A nanobody against a Tsukamurella DUF222 domain-containing protein

The starting design was a 117-residue nanobody with its three binding loops, CDR1 to CDR3, set against a largely helical face of a DUF222 domain-containing protein from Tsukamurella. The structures and binding effects described here, however plausible, were computed and never measured.

Target sequence: MEEDGGVGEDRPPDGGVVDLLCSMERQRCRTVFEQYRLAVELLRQRVCERVAAGLPQERWQQGVAAEVGLALRMSQHAAARLLARGVELEKNLPHTRTRLREGDLSPEAIPVIVGGLAHL

Starting nanobody: EVQLVESGGGLVQTGGSLRLSCTASGSILLFFWMGWYRQVPGTQYELVAGINVFGITNYEDSVKGRFTISRDNAKNTLYLQMNSLKPEDTGMYYCAGLEFSSDSLSWGQGTQVTVSS

Modelled complex:
């Protein structure tokens, strides 16, 4: 018995509309995960640059929320919340972060989970 | 916007310990950096300890090894554990925070720490 090489699991199934909806939702979850990851990566890069330049701590985060907001077409305040959630996911919520990446958790649950942690 | 309220100050003998708390009225997660400043009457504010979201800390030289700063996001609180206190640690202690979206510090009202000989 010969086995063919695997085809990527990211392809839409041959199926009904429900399977396509599931596929699209999983892709949306992965995209939101990447937005958190990349926003935090940008923050880390700017902080490293400013530390290396000898800037005082009150300048390390300067402008990052605005950069994220412009890139994602959201307000600076919304971008600040996204950054805060991204850091929390990475630092304290690794299982939640993995579930989001794998499409096992709705992106809308992230503000609730992170907010609940802050108010426990 | 977000208000910061300090507590835990008081009178303590040399060599004693105190833990200061700073509770935020909103989410502490919005602060990129938080820290403790102190002021001896008639002097400028000086940074005692700071911590950012990545856990990178900074301490004034005179408190290194004696003071520990920490964040508890679940309790929405910043702490300063002060051990081996000395009379020169006497002063008004202020919590401060720098939000991701702000260019300036938010300040608390302060809590008095007095270390007697």
């Amino acid at each position: 018995m010969e086995e063919d090489g695997g085809v990527g699991e990211d392809r839409p199934p041959d199926g009904g509309v429900v399977d396509l909806l599931c596929s699209m939702e999983r892709q949306r979850c992965r995209t939101v995960f990447e937005q958190y990851r990349l926003a935090v990566e940008l923050l880390r890069q700017r902080v490293c640059e400013r530390v290396a330049a000898g800037l005082p701590q009150e300048r390390w985060q300067q402008g990052v929320a605005a950069e994220v907001g412009l890139a994602l077409r959201m307000s600076q305040h919304a971008a600040a919340r996204l950054l805060a959630r991204g850091v929390e996911l990475e630092k304290n919520l690794p299982h939640t972060r993995t579930r989001l990446r794998e499409g096992d958790l709705s992106p809308e649950a992230i503000p609730v989970i992170v907010g609940g942690l802050a108010h426990l | 916007e977000v208000q910061l309220v300090e507590s835990g100050g008081g009178l303590v003998q040399t060599g004693g310990s105190l833990r200061l708390s700073c509770t935020a009225s909103g989410s502490i997660l919005l602060f990129f950096w938080m820290g403790w400043y102190r002021q001896v009457p008639g002097t400028q504010y000086e940074l005692v300890a700071g911590i950012n979201v990545f856990g990178i800390t900074n301490y004034e030289d005179s408190v290194k090894g004696r003071f520990t700063i920490s964040r508890d996001n679940a309790k929405n609180t910043l702490y300063l554990q002060m051990n081996s206190l000395k009379p020169e640690d006497t002063g008004m202690y202020y919590c401060a925070g720098l939000e991701f979206s702000s260019d300036s510090l938010s300040w608390g009202q302060g809590t008095q720490v007095t270390v007697s000989s």

Residues are numbered sequentially along each chain, without an antibody scheme. The binder's Phe32, Phe54 and Phe100 gathered around target Leu43, with Val53 nearby on target Val87. Binder Trp33 and Leu98 met the target loop running from Gln57 to Gly63, and the CDR3 backbone hydrogen-bonded to target Gln61 and Gln76. Each variant was made from the best design so far, called the parent, and compared with it.

With phenylalanine 32 swapped to leucine and asparagine 52 to glutamate, predicted binding fell sharply. Phe32 had nestled among target Leu43, Val47, Trp60 and Gln61, while Asn52 only grazed Trp60. The variant could not be placed reliably, and the effects of a smaller side chain and a new charge could not be separated.

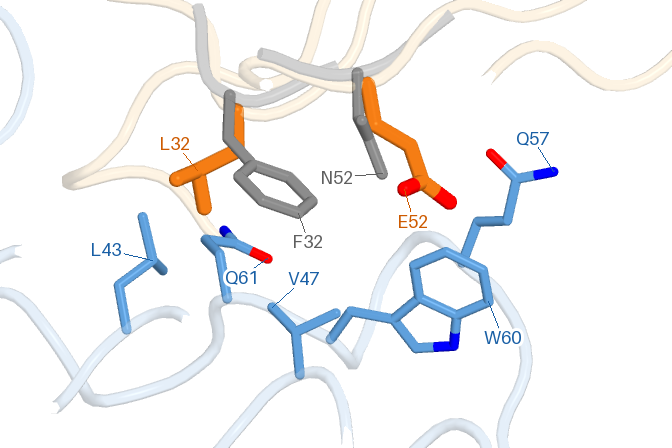
Phenylalanine 32 to leucine and asparagine 52 to glutamate, overlaid on the parent's pose near target Leu43 and Trp60, with old side chains gray, new ones orange and target residues blue. In every panel, a dashed line is a polar contact in that particular model; some don't hold up in repeat predictions, and the text doesn't count them.

Computed affinity after glycine 55 to lysine, serine 101 to alanine and serine 102 to alanine turned out higher, and this variant became the parent. Lys55 merely brushed target Asn92. Ala101 still leaned on target Gln76, though without the backbone hydrogen bond, and Ala102 kept its backbone bond to Gln61. The serine hydroxyls were apparently dispensable, but the contacts did not explain the gain.

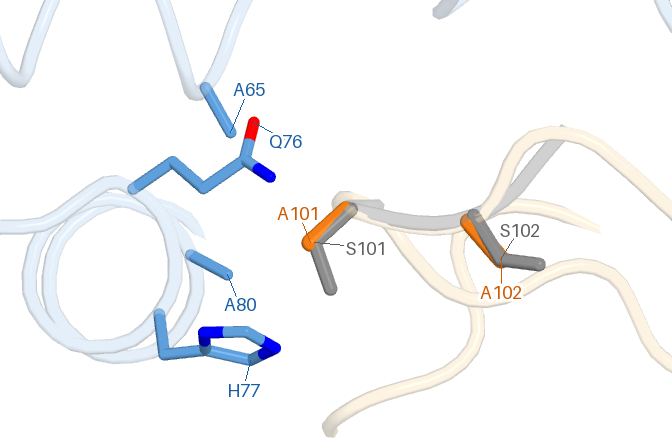
Serine 101 to alanine and serine 102 to alanine, with target Ala65, Gln76, His77 and Ala80.

Phenylalanine 54 to arginine with leucine 98 to serine was a heavy loser in predicted binding. Phe54 had covered target Val40, Leu43, Arg44 and Lys91, and Leu98 had rested on Glu58 and Gln61. No dependable pose emerged. An arginine beside two positive target residues was a plausible cause, though it was not tested alone.

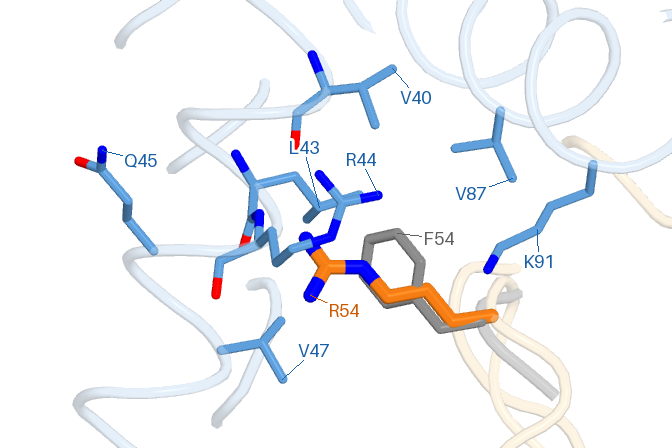
Phenylalanine 54 to arginine, overlaid on the parent's pose near target Leu43, Arg44 and Lys91.

In the valine 53 to glutamate variant, the modelled bond with the target was far weaker than in the parent. This CDR2 valine had sat against target Val87, and its replacement left no credible complex. A longer, charged side chain probably fitted that nonpolar spot poorly.

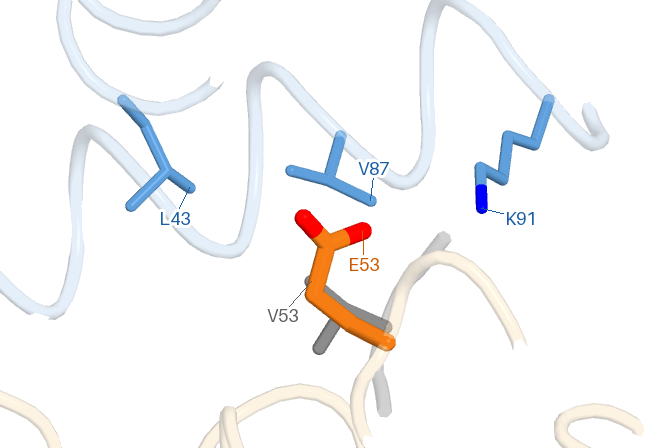
Valine 53 to glutamate, with target Leu43, Val87 and Lys91.

In silico, phenylalanine 100 to aspartate lowered affinity greatly. The CDR3 ring had lain on target Leu43, Ala80, Leu83 and Ala84, an entirely hydrophobic patch. Aspartate instead hydrogen-bonded to target Gln62 and the Gly63 backbone, and the pose shifted, moving binder Phe32 from Leu43 and Val47 to Ala65 and Ala80. The new polar bonds evidently could not replace the ring's packing.

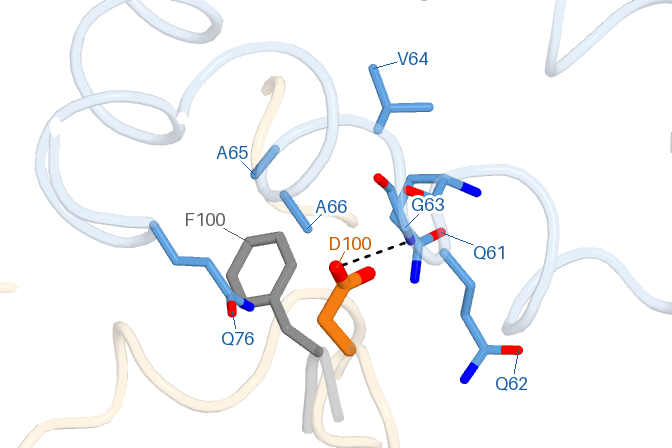
Phenylalanine 100 to aspartate, with the old binder overlaid on the new pose near target Gln62 and Gly63.

With phenylalanine 32 to isoleucine, isoleucine 56 to threonine and phenylalanine 100 to tryptophan applied, binding was expected to be much reduced. No trustworthy pose was found. Binder Ile56 had lacked any lasting contact, so suspicion fell on the two swaps around target Leu43, where side chains that stayed hydrophobic may still have had the wrong shape.

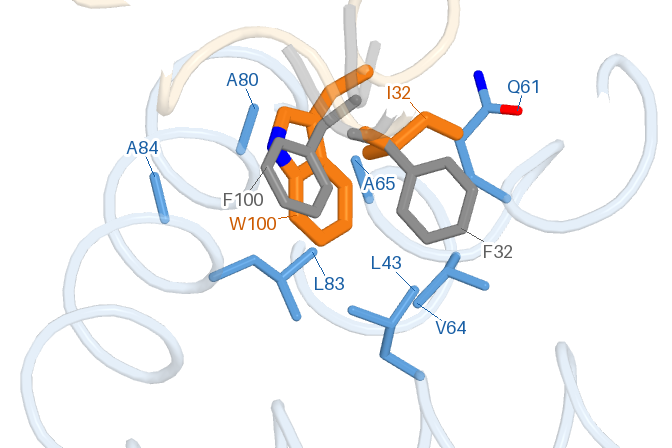
Phenylalanine 100 to tryptophan and phenylalanine 32 to isoleucine, overlaid on the parent's pose near target Leu43, Ala80 and Leu83.

Predicted affinity after leucine 98 to alanine came out higher, and the swap was carried forward. Alanine kept the contact with target Glu58 and gave up Gln61. Binder Trp33 now reached Glu58 too, and Asp103 gained a backbone hydrogen bond to target Gln62, although binder Leu29 left target Ala118. Trimming the side chain may have let the polar target loop settle more comfortably against the nanobody.

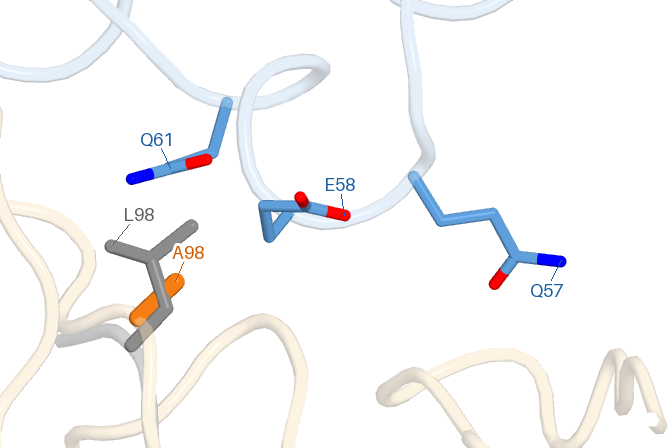
Leucine 98 to alanine, with target Gln57, Glu58 and Gln61.

Valine 53 to tyrosine counted as a large loss in modelled binding. Tyrosine still touched target Val87 and added hydrogen bonds to Glu88 and, through its backbone, Lys91, but binder Trp33 lost its bond to target Gln57. Added contacts were no guarantee of improvement. Like glutamate, tyrosine may have been too large or polar for this position.

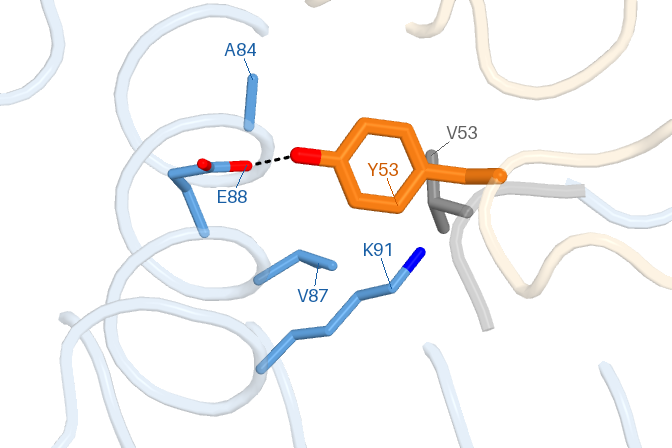
Valine 53 to tyrosine, with target Val87, Glu88 and Lys91.

In the variant combining serine 27 to asparagine, leucine 29 to threonine and phenylalanine 100 to lysine, the computed bond was far weaker than the parent's. Ser27 had skimmed target Ala118 and Leu29 had lain against Glu88. No pose was convincing. A charge at the hydrophobic Phe100 site was the likeliest trouble, given the aspartate result, though the CDR1 swaps may have contributed.

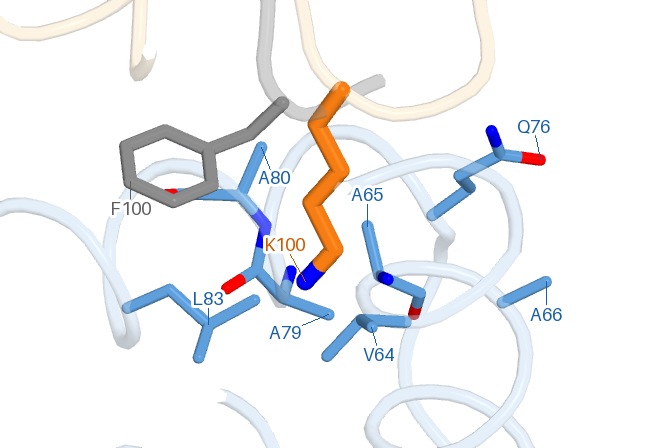
Phenylalanine 100 to lysine, overlaid on the parent's pose near target Ala65, Ala80 and Leu83.

By calculation, threonine 57 to valine with alanine 101 to arginine lowered affinity. Binder residue 57 remained at the fringe of target Gln57. Arg101 lay on target His77 and Ala80, abandoning the packing and backbone bond that the parent's alanine showed with Gln76, and binder Trp33 lost its bond to Gln57. The long arginine may have displaced CDR3.

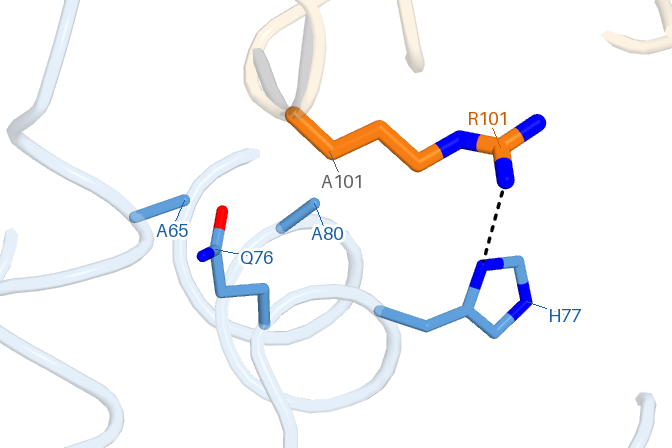
Alanine 101 to arginine, with target Gln76, His77 and Ala80.

With phenylalanine 32 swapped to arginine, predicted binding was severely reduced. Arginine left target Leu43, Val47 and Trp60 for Gln62 and the backbone of Glu58, retaining only Gln61. Binder Glu99 and Ala102 both lost their backbone bonds to Gln61, suggesting that the ring had also helped seat CDR3.

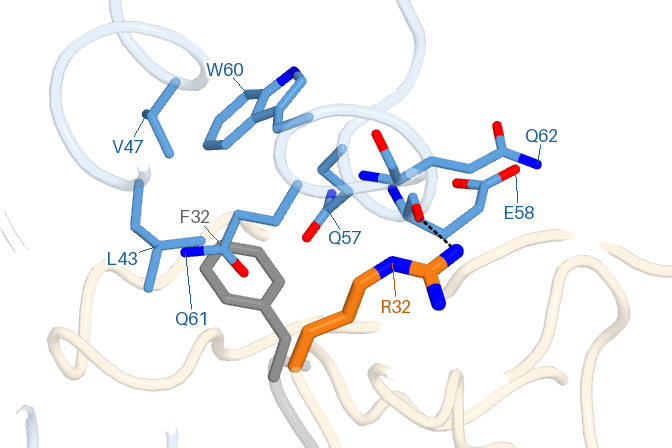
Phenylalanine 32 to arginine, with target Leu43, Val47, Glu58, Trp60 and Gln62.

Modelled affinity after leucine 30 to phenylalanine, tryptophan 33 to methionine and phenylalanine 100 to leucine turned out far lower. Leu30 had rested on target Arg81, and Trp33 on Gln57 and Glu58. With no reliable pose, blame could not be assigned, although leucine would be expected to cover less of the Phe100 patch.

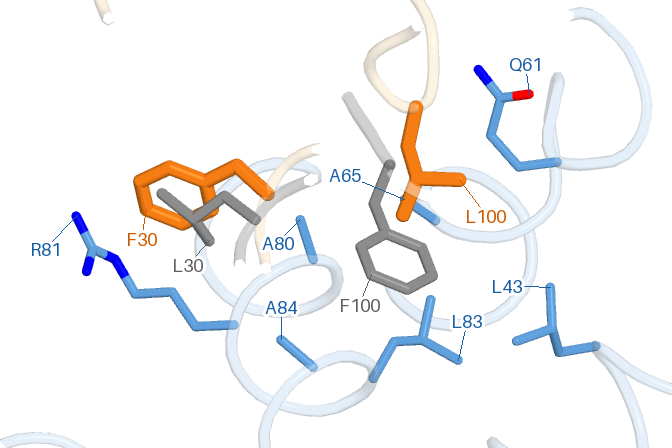
Phenylalanine 100 to leucine and leucine 30 to phenylalanine, overlaid on the parent's pose near target Leu43, Arg81 and Leu83.

Phenylalanine 32 to methionine was a loser for predicted binding. Methionine held on to target Leu43 and Gln61 but missed Val47 and Trp60, and binder Ala101 slipped off target Gln76. The flexible nonpolar chain seemed only a partial substitute for a broad ring.

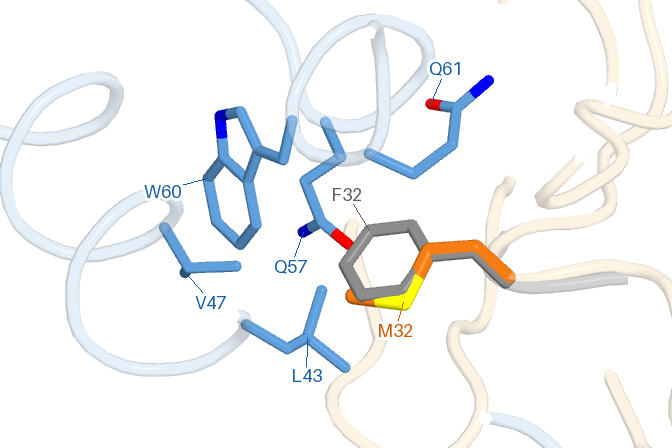
Phenylalanine 32 to methionine, with target Leu43, Val47, Trp60 and Gln61.

In the asparagine 58 to histidine variant, the computed bond was about as strong as in the parent, which was retained. Either side chain only grazed target Gln57, so little seemed to depend on this edge of CDR2.

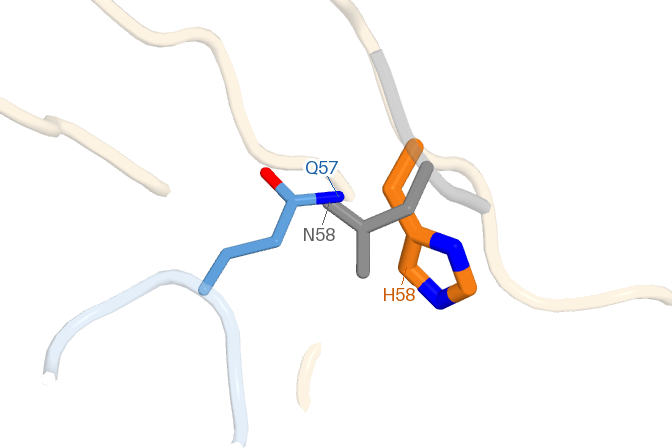
Asparagine 58 to histidine, with target Gln57.

In silico, tryptophan 33 to arginine with threonine 57 to isoleucine left affinity roughly unchanged, and neither was adopted. Arg33 preserved the packing and hydrogen bond with target Gln57 but not the Glu58 contact. Binder Ile57 made no consistent contact, and Phe54 left target Arg44. The polar surroundings of position 33 presumably let one long hydrogen-bond donor stand in for another.

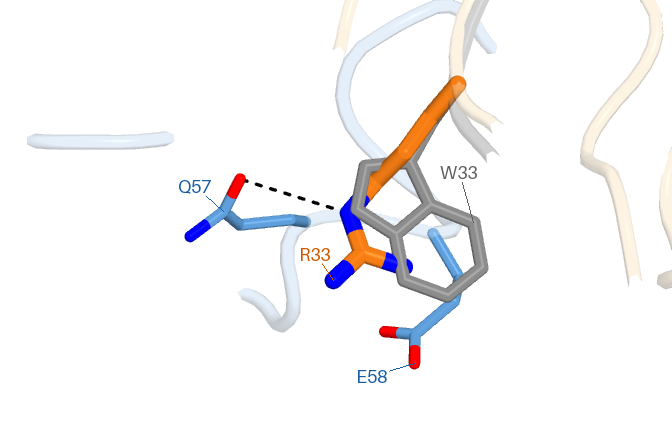
Tryptophan 33 to arginine, with target Gln57 and Glu58.

With phenylalanine 32 to leucine applied alone, expected binding dropped steeply. Again no secure pose formed, so this swap needed no help from a glutamate at 52 to upset the complex. Leucine probably could not span target Leu43, Val47, Trp60 and Gln61 as the flat ring did.

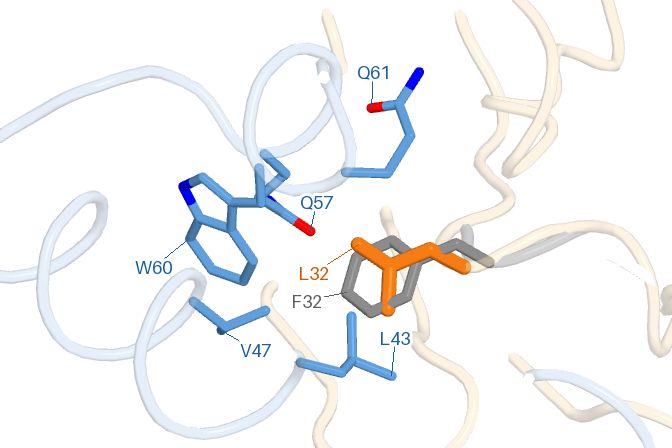
Phenylalanine 32 to leucine, with target Leu43, Val47, Trp60 and Gln61.

Predicted affinity after methionine 34 to isoleucine and alanine 102 to glutamate proved higher, making this variant the parent. Neither residue at 34 engaged the target steadily. Glu102 kept the backbone bond to target Gln61 and added a hydrogen bond to His77, a natural partner for a carboxylate. Binder Ala101 shifted its packing from Gln76 to His77, while Trp33 lost its bond to Gln57. The His77 bond plausibly explained the gain, though Ile34 might have helped indirectly.

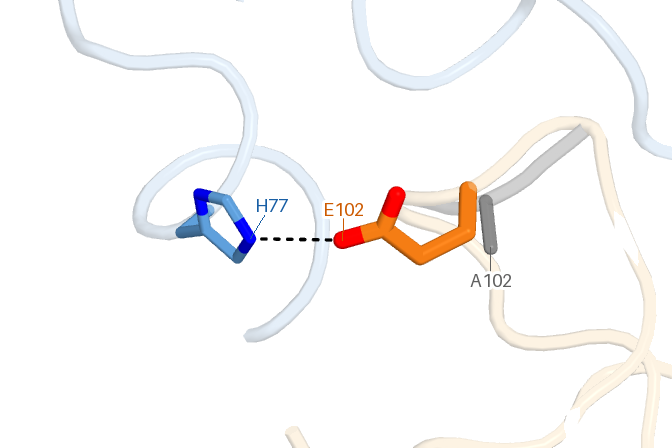
Alanine 102 to glutamate, with target His77.

Lysine 55 to glycine with asparagine 58 to aspartate was about neutral for modelled binding, and the parent stood. The faint contact between binder residue 55 and target Asn92 vanished, and Asp58 sat more loosely on target Gln57. This suggested that Lys55 had contributed little when it first arrived.

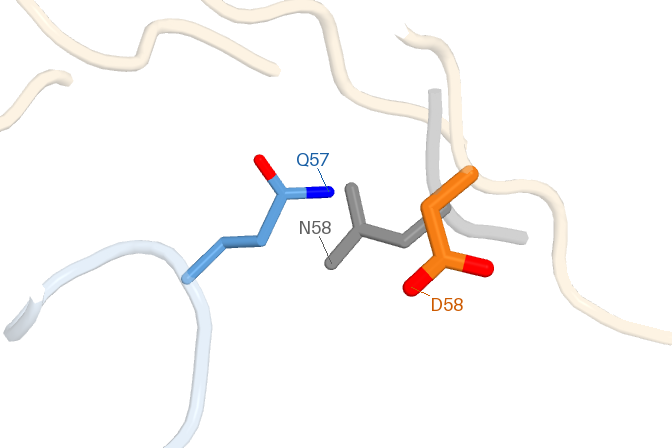
Asparagine 58 to aspartate, with target Gln57.

In the variant with alanine 101 to leucine and glutamate 102 to glutamine, the predicted bond was far weaker than in the parent. The pair had engaged target Gln61, Gln76 and His77, but now no pose could be trusted. Crowding at 101, loss of the charge at 102, or both could have been responsible.

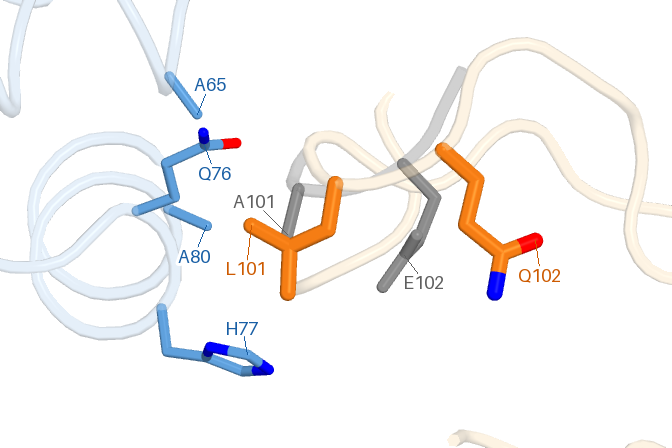
Alanine 101 to leucine and glutamate 102 to glutamine, with target Gln76, His77 and Ala80.

The best design overall carried Ile34, Lys55, Ala98, Ala101 and Glu102 in place of the starting residues. It had a confidently modelled interface and was predicted to bind far better than the start.

Final nanobody: EVQLVESGGGLVQTGGSLRLSCTASGSILLFFWIGWYRQVPGTQYELVAGINVFKITNYEDSVKGRFTISRDNAKNTLYLQMNSLKPEDTGMYYCAGAEFAEDSLSWGQGTQVTVSS

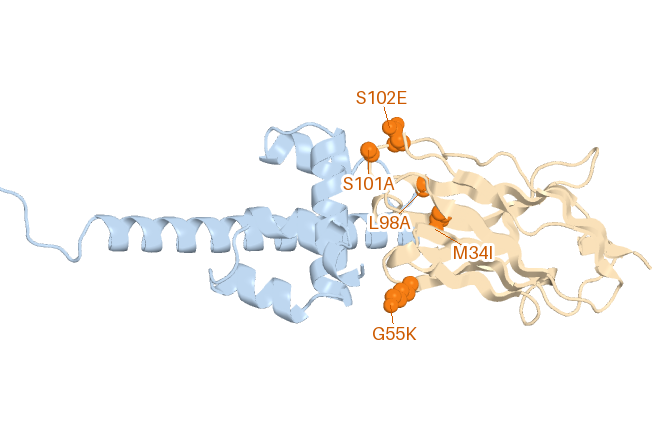
The whole final complex, with the target pale blue, the binder pale orange and side chains that differ from the start as orange spheres.

Against this target, the predictions favored phenylalanine at binder positions 32 and 100, covering the hydrophobic surface around target Leu43, and a compact valine at 53 against Val87. Phe54 belonged to the same cluster, though it was never swapped alone. In CDR3 they favored alanine at 98 and, on evidence from combined swaps, alanine at 101 and glutamate at 102 beside target His77, with backbone bonds to Gln61, Gln62 and Gln76 intact. Binder positions 33, 55, 57 and 58 appeared more tolerant. They disfavored charge in the hydrophobic cluster, non-aromatic substitutes for Phe32, and extra bulk at 53 and probably at 101.